# Substitutions in a nanobody against a YkuS family protein

The target was a YkuS family protein from Bacillota.

Target sequence: MNNKIVVENTLNSHIDFLKNSGYDVHKLYQNKNLNNIQSNVYDAIVISSLANTPMSSNNLPNTPIIEAEGKTPEEVYDMIKTNIQ

Starting nanobody, numbered sequentially along the chain: QVQLQESGGGLVQAGGSLRLSCAASERTSSLNTIGWFRQGPGKEREFAAAILPRLGLTYYADSVKGRFTISRDNDKNTVYLQMNSLKPDDTAVYYCAARKSDVIRIGTKPSYYDYWGQGTQVTVSS

This is the structural model for those sequences.
């Protein structure tokens, strides 16, 4: 596993927590499409809500997606760990 | 515990159509992913199509793209697979599968899915 994750740039507290937890956090900016995220590079993609995230097609990336809305940074961290292993 | 029940299988001539149904024992919007797999004679179970019922997002295997359409009716807790332009190679037992998880993932391998129906036979004659 690469310990690399993509996190929506607006999720400041989650970004801080995940960086402090040892993840290499790459930011997803609001105008970027999820379909452009390279397969097999990242362990997870963390966004606020999939309903509000731009997608150019019905094809989801192969990388696991975690919606952070209503979740603490600790909860998101645990979801990432559960899915990587 | 999610229970899934397939229906709508049968015998159809090549070029024909069938509509499969997968009824779920709980709200489809609370499931992460519902997918269809198929197993032809002497073959391994292979991915056909999937839907994220909450958002209506869909994904298809290349072998069925353009011919099959997955859809859902969240009020009836049911997912459908509309199969058009059927070919003899589409002959298989079709399985509905579901993943109940907070993490969104489209898995094309059977191991990604937690719950399975019993299957419905589709036979396409030449």
């Amino acid at each position: 596993m690469n310990n690399k994750i993509v996190v929506e740039n607006t999720l400041n507290s989650h970004i801080d927590f995940l960086k402090n937890s040892g993840y290499d956090v790459h930011k997803l900016y609001q105008n970027k499409n999820l379909n452009n995220i390279q397969s097999n590079v990242y362990d997870a993609i963390v966004i606020s809500s999939l309903a509000n995230t731009p997608m150019s097609s019905n094809n989801l990336p192969n990388t696991p997606i975690i919606e952070a809305e209503g979740k603490t940074p600790e909860e998101v961290y645990d979801m990432i760990k559960t899915n990587i292993q | 515990q999610v229970q899934l029940q397939e229906s709508g299988g049968g015998l159809v001539q090549a070029g024909g159509s069938l509509r499969l149904s997968c009824a779920a024992s709980e709200r489809t919007s609370s499931l992460n992913t519902i997918g269809w797999f198929r197993q032809g004679p002497g073959k391994e179970r292979e991915f056909a199509a999937a839907i994220l019922p909450r958002l209506g997002l869909t994904y298809y295997a290349d072998s069925v793209k353009g011919r099959f359409t997955i859809s859902r009716d969240n009020d009836k807790n049911t997912v459908y697979l509309q199969m058009n332009s059927l070919k003899p190679d589409d002959t298989a037992v079709y399985y509905c599968a579901a993943r109940k998880s907070d993490v969104i993932r489209i898995g094309t391998k059977p191991s990604y899915y937690d719950y399975w129906g019993q299957g419905t036979q589709v036979t396409v004659s030449s």

All structures and effects on binding described here were computed, so they are plausible estimates rather than measurements.

## Trial 1: D to N at position 102, I to V at position 104

In the binder's CDR3, D102 grazed target M79. Nearby I104 lay against target L50, I65 and E67 and shared a backbone hydrogen bond with I65, a strand residue. The substitutions were expected to reduce affinity greatly, and no reliable binding geometry emerged. The lost charge, the lost carbon or both may have been responsible.

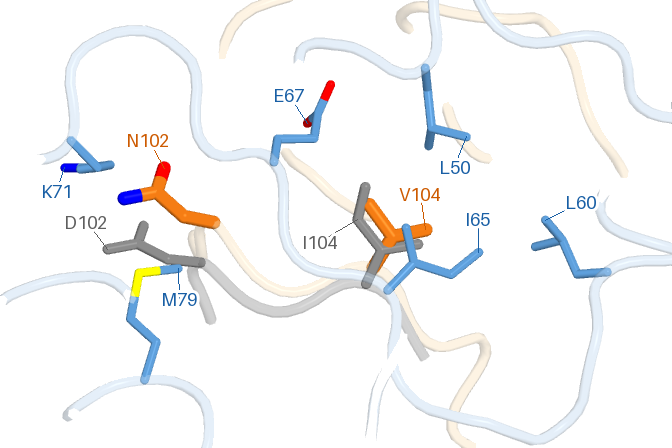
D to N at position 102 and I to V at position 104, with old side chains gray, new ones orange and target residues, including I65 and M79, blue. Throughout, dashed lines are the polar contacts of just the one model drawn; the description keeps to bonds found in a majority of the models.

## Trial 2: L to M at position 57, D to T at position 102

Binder L57, in CDR2, lightly touched target L50, M55, N58 and L60, while D102 just reached target M79. Reduced affinity was expected, and the binder could not be placed with confidence. As in trial 1, a negative charge had been removed, a possible common cause.

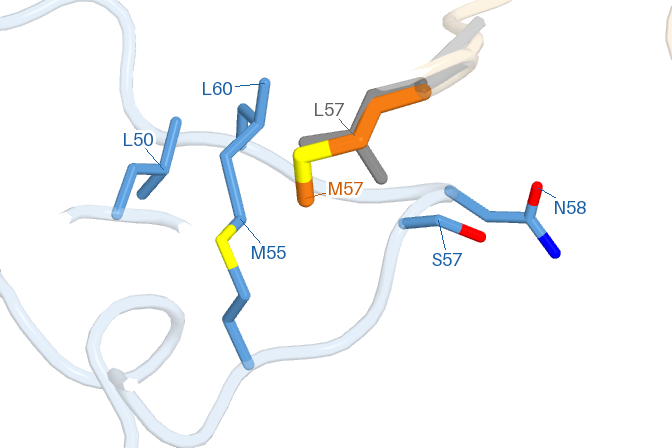
L to M at position 57, near target M55, N58 and L60.

## Trial 3: L to I at position 52, I to L at position 104

Binder L52 rested on target L60, and I104 held the target strand at I65. Exchanging these isomers was expected to reduce affinity. The resulting complex was too uncertain to interpret, but with size and hydrophobicity preserved, branching probably mattered at one site or both.

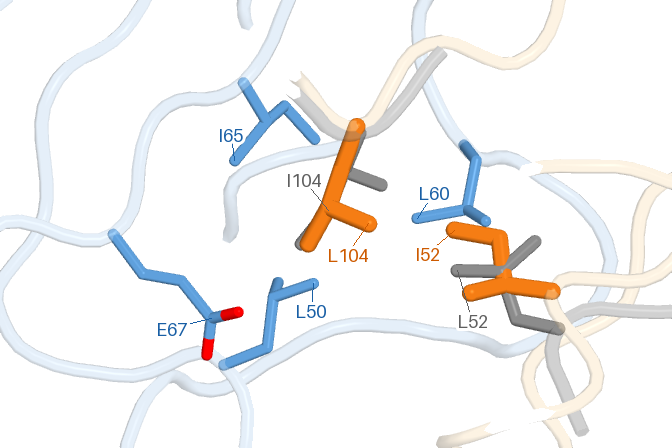
L to I at position 52 and I to L at position 104, with target L50, L60, I65 and E67.

## Trial 4: Y to T at position 59, I to V at position 104

Binder Y59 had no lasting target contact, whereas I104 met target L50, I65 and E67. Predicted affinity stayed about the same, and the starting design was retained. T59 brushed target S57, and V104 kept target L50, I65 and the backbone bond. Valine was thus tolerated here, which cast suspicion on N102 in trial 1.

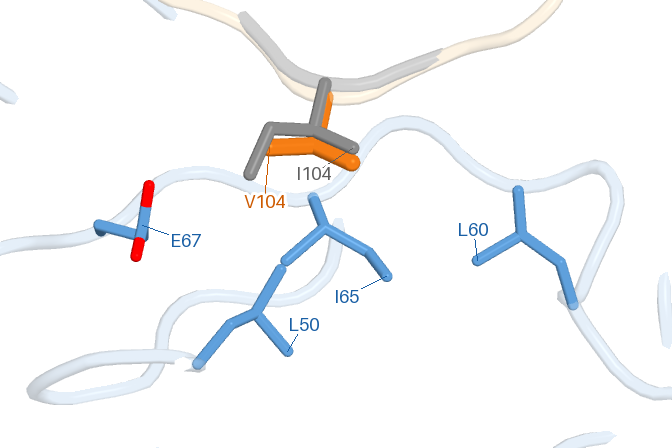
I to V at position 104, with target L50, L60, I65 and E67.

## Trial 5: Y to Q at position 59, R to F at position 105

Binder R105 lay against target P64, while Y59 lacked a stable partner. This pair was expected to enhance affinity and became the best design so far. Q59 remained unengaged, and F105 took over the contact with target P64. Aromatic rings often sit favorably against proline, a plausible explanation, although neither substitution was tried alone.

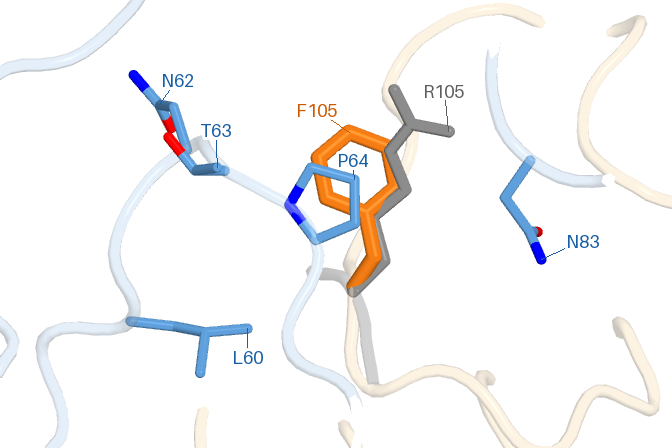
R to F at position 105, with target N62, T63 and P64.

## Trial 6: V to S at position 103, F to L at position 105

Binder V103 nestled among target P64, I66 and N83, and F105 also covered P64. The prediction was for reduced affinity. The binder shifted: S103 met target M79, L105 replaced I104 in bonding to target I65, and binder R54 lost its salt bridge to target E67. New hydrogen bonds from binder T58 to target N58 apparently did not compensate. Serine may have been too polar to anchor the loop.

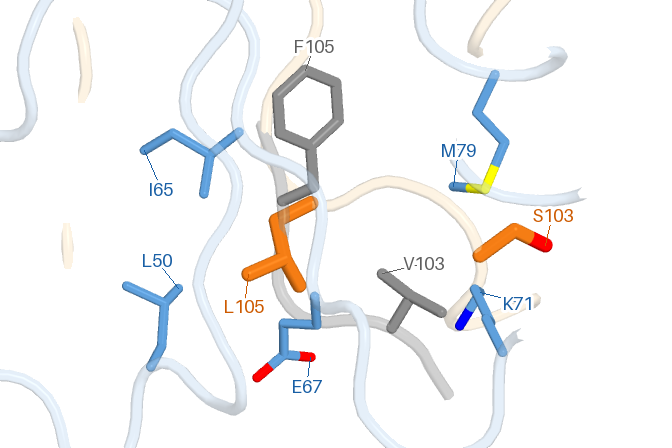
V to S at position 103 and F to L at position 105, with target I65, E67 and M79 and the old binder overlaid on the new pose.

## Trial 7: L to I at position 55, D to Y at position 102

Binder L55 contacted target L50, and D102 now rested on target M79. Together the substitutions were expected to reduce affinity. Both new residues kept those partners, so the contacts offered no explanation, though position 102 had again lost its charge.

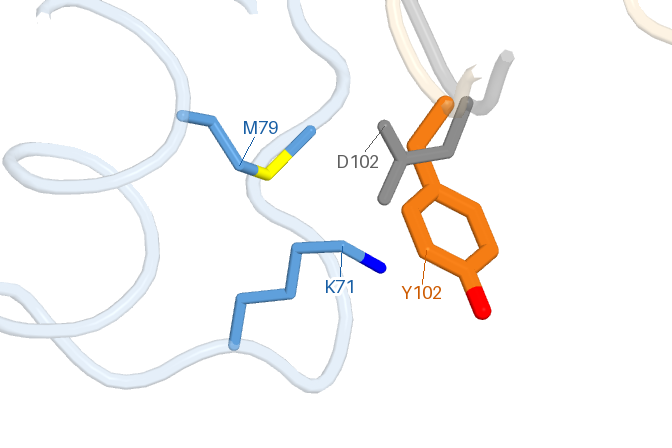
D to Y at position 102, with target K71 and M79.

## Trial 8: L to T at position 55, I to L at position 106

Binder L55 and I106 touched the target's loop leucines L50 and L60, respectively. A large reduction in affinity was expected, with no dependable model of the complex. Adding polarity at one hydrophobic contact while reshaping another may have loosened the fit.

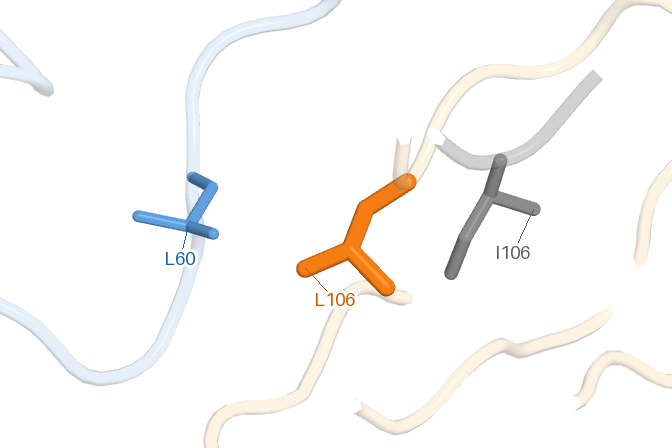
I to L at position 106, with target L60.

## Trial 9: S to L at position 101, F to L at position 105

Binder S101 skimmed target N83, and F105 sat on target P64. The two leucines were expected to reduce affinity sharply. L101 found no steady partner, while L105 still reached target P64. An unused hydrophobic side chain and the missing aromatic face could each have contributed.

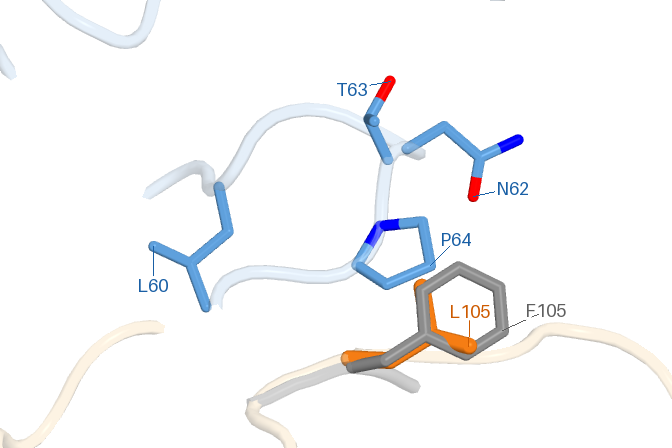
F to L at position 105, with target N62, T63 and P64.

## Trial 10: S to Y at position 101, I to G at position 104

Binder S101 made only its faint contact with target N83, but I104 engaged target L50, L60, I65 and E67. Little change in affinity was expected, and the variant was not carried forward. The binder adopted a different pose, with Y101 unengaged and G104 bonded backbone to backbone with target E67. The result therefore said little about glycine in the original arrangement.

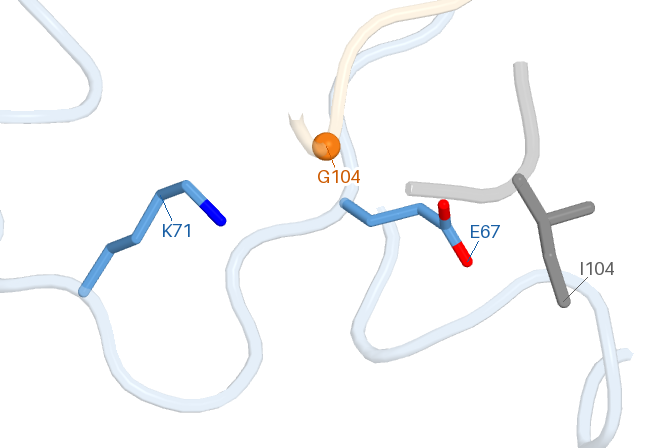
I to G at position 104, with target E67 and K71 and the old binder overlaid on the new pose.

## Trial 11: R to Y at position 54, I to L at position 104

Binder R54 formed a salt bridge with target E67, which binder I104 also touched. Predicted affinity was greatly reduced, and the binder's placement became uncertain. Tyrosine cannot supply a positive charge, and leucine may have fitted the strand less well.

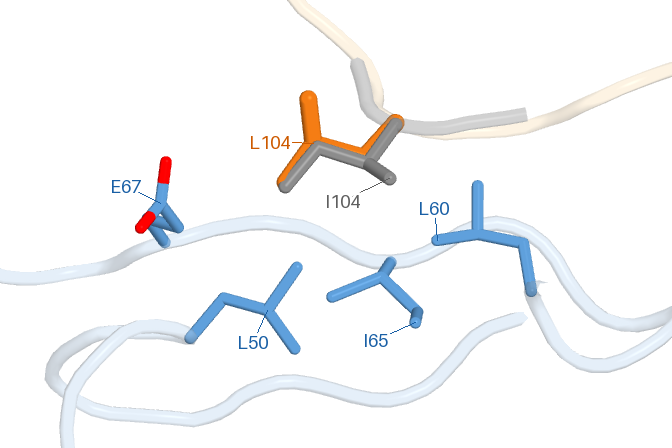
I to L at position 104, with target L50, L60, I65 and E67.

## Trial 12: D to W at position 102, I to F at position 104

Binder D102 adjoined target M79, and I104 lay along the target strand. Two aromatic replacements were expected to reduce affinity severely. No trustworthy complex was obtained, leaving crowding and the loss of charge as possible causes.

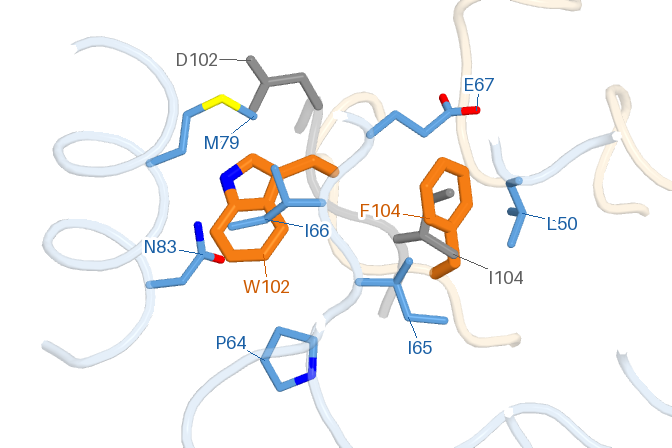
D to W at position 102 and I to F at position 104, with target I65, E67 and M79.

## Trial 13: V to Y at position 103, I to L at position 106

Binder V103 touched target P64, I66 and N83, and I106 touched target L60. The expected effect was reduced affinity. All these contacts survived, and Y103 added a hydrogen bond to target N83, so the contacts alone did not account for the loss.

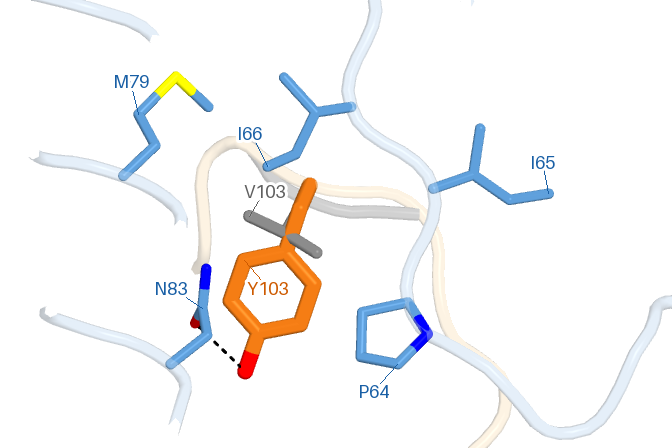
V to Y at position 103, with target P64, I66 and N83.

## Trial 14: V to T at position 103, F to I at position 105

Binder V103 and F105 both bore on target P64. Replacing them was expected to reduce affinity. Much as in trial 6, the binder shifted, T103 met target M79, and binder T58 gained bonds to target N58 while I104 lost its bond to target I65. Binder I105 made only glancing contacts. Threonine resembles valine in shape, so its polarity may have mattered, as may the missing ring at 105.

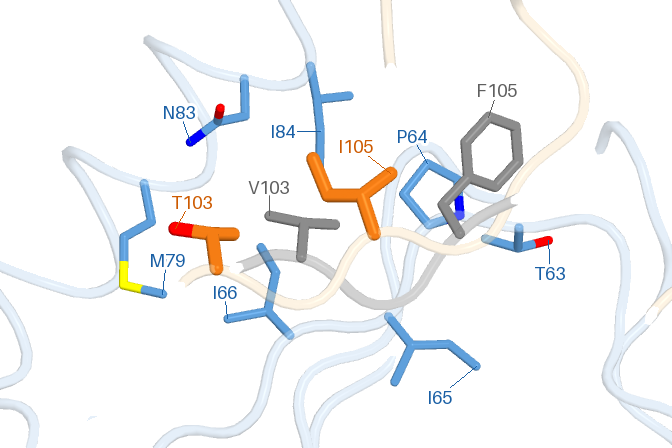
V to T at position 103 and F to I at position 105, with target P64, I65, M79 and N83.

## Trial 15: I to L at position 104, F to R at position 105

Binder I104 gripped the target strand, next to F105 on target P64. Affinity was expected to fall. L104 kept the backbone bond but lost target L60, R105 still met target P64, and binder T58 gained a backbone bond to target N58. Altered branching or the lost ring presumably outweighed that gain.

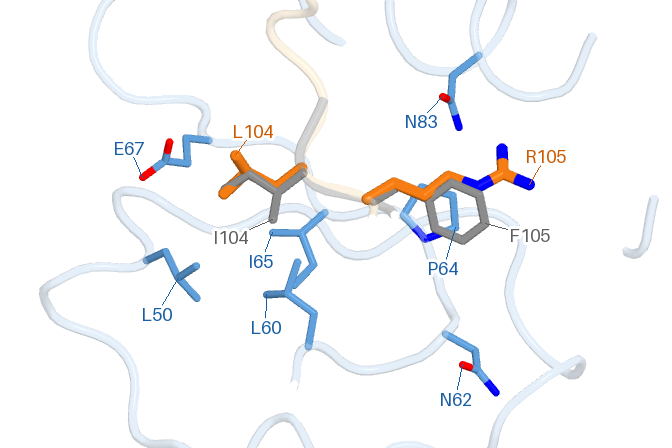
I to L at position 104 and F to R at position 105, with target L60, P64 and I65.

## Trial 16: T to S at position 58, D to E at position 102

Binder T58 had no persistent contact at this stage, and D102 lay against target M79. The substitutions were expected to enhance affinity, and both entered the best design so far. S58 stayed unengaged, while E102 formed a salt bridge with target K71. Glutamate's extra methylene probably brought the charge within reach of the lysine.

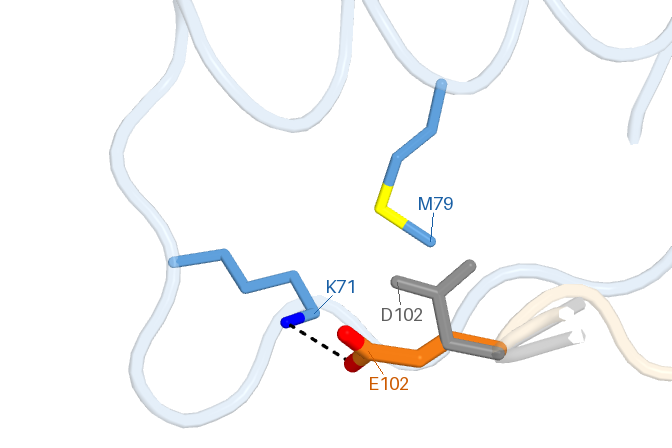
D to E at position 102, with target K71 and M79.

## Trial 17: E to R at position 102, V to Y at position 103

Binder E102 paired with target K71, and V103 sat among target P64, I66, M79 and N83. A steep reduction in affinity was predicted. R102 lost the salt bridge and lay on target M79. Y103 left target P64 but hydrogen-bonded to the helix backbone at M79 and N83. Charge reversal near a lysine was a likely cost, perhaps compounded by tyrosine's bulk.

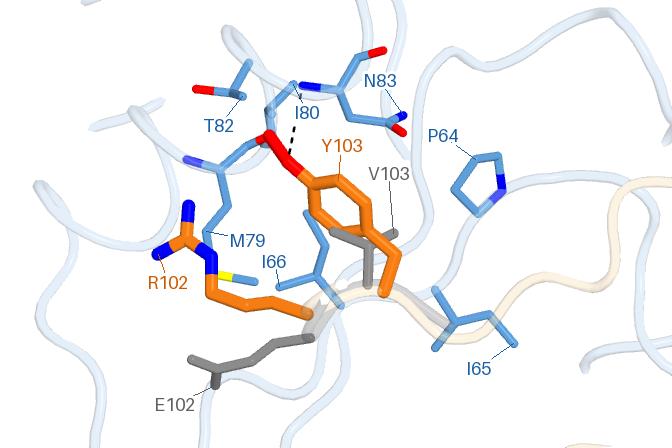
E to R at position 102 and V to Y at position 103, with target I66, M79 and N83.

## Trial 18: F to R at position 105, K to R at position 109

Binder F105 now touched target N62 and P64, whereas K109 had no regular partner. The arginines were expected to reduce affinity. R105 retained only target P64, and R109 made no lasting contact, which again suggested a preference for the ring at 105.

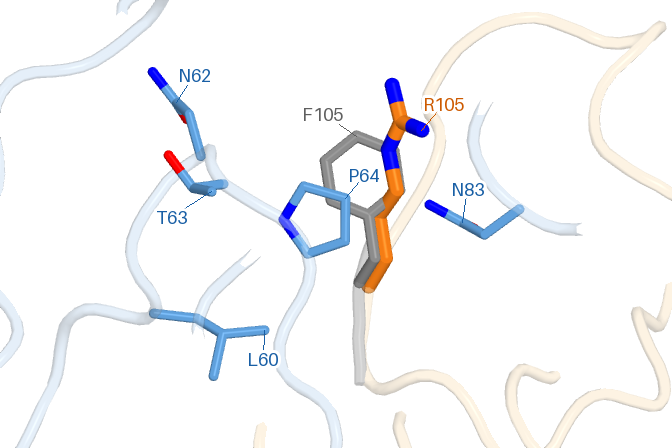
F to R at position 105, with target N62, T63 and P64.

## Trial 19: L to F at position 57, S to T at position 58

Binder L57 only brushed target M55, N58 and L60, and S58 held no steady contact. Enhanced affinity was expected, and both substitutions were kept. F57 settled against all three target residues, while the restored T58 remained unengaged. Binder I104 gained target L60, although it and L55 lost target L50. The broader ring probably filled space that leucine had left open.

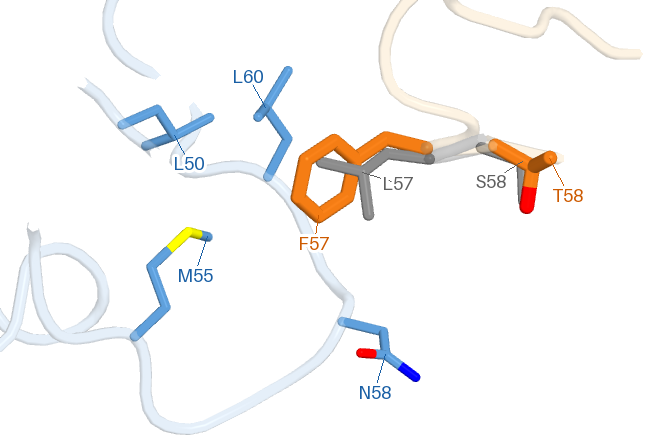
L to F at position 57 and S to T at position 58, with target M55, N58 and L60.

## The final design

The best design overall came from trial 19. It carried L to F at position 57, Y to Q at position 59, D to E at position 102 and R to F at position 105. Together these were expected to enhance affinity greatly over the start, although the interface was modelled with only moderate confidence.

Final sequence: QVQLQESGGGLVQAGGSLRLSCAASERTSSLNTIGWFRQGPGKEREFAAAILPRLGFTQYADSVKGRFTISRDNDKNTVYLQMNSLKPDDTAVYYCAARKSEVIFIGTKPSYYDYWGQGTQVTVSS

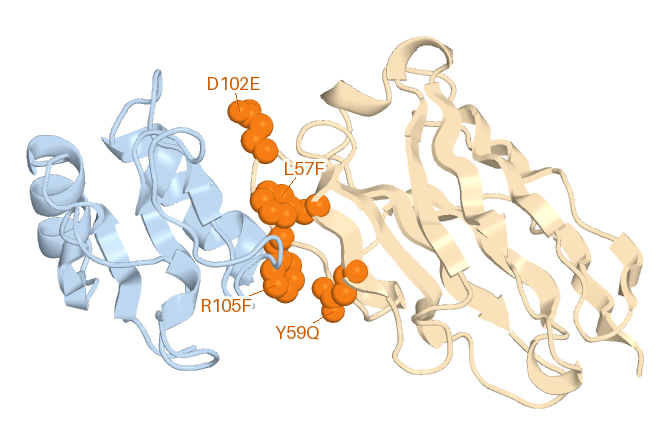
The whole final complex, with the target pale blue, the binder pale orange and side chains that differ from the start as orange spheres.

## What this target wants from a binder

The predictions favored a hydrophobic CDR3 segment laid along the target strand. Compact V103 fitted among target P64, I66, M79 and N83, I104 bonded to the backbone of target I65, and aromatic F105 covered target N62 and P64. Binder L52, F57 and I106 gathered around target L60. Two salt bridges completed the interface, from binder R54 to target E67 and from binder E102 to target K71.

Designs were predicted to fare worse when they lost either charge, placed a polar or bulky residue at 103, gave up the ring at 105, or exchanged leucine and isoleucine at hydrophobic contacts. Extra hydrogen bonds did not ensure a gain. Because every trial paired two substitutions, each preference at a single position remains an inference.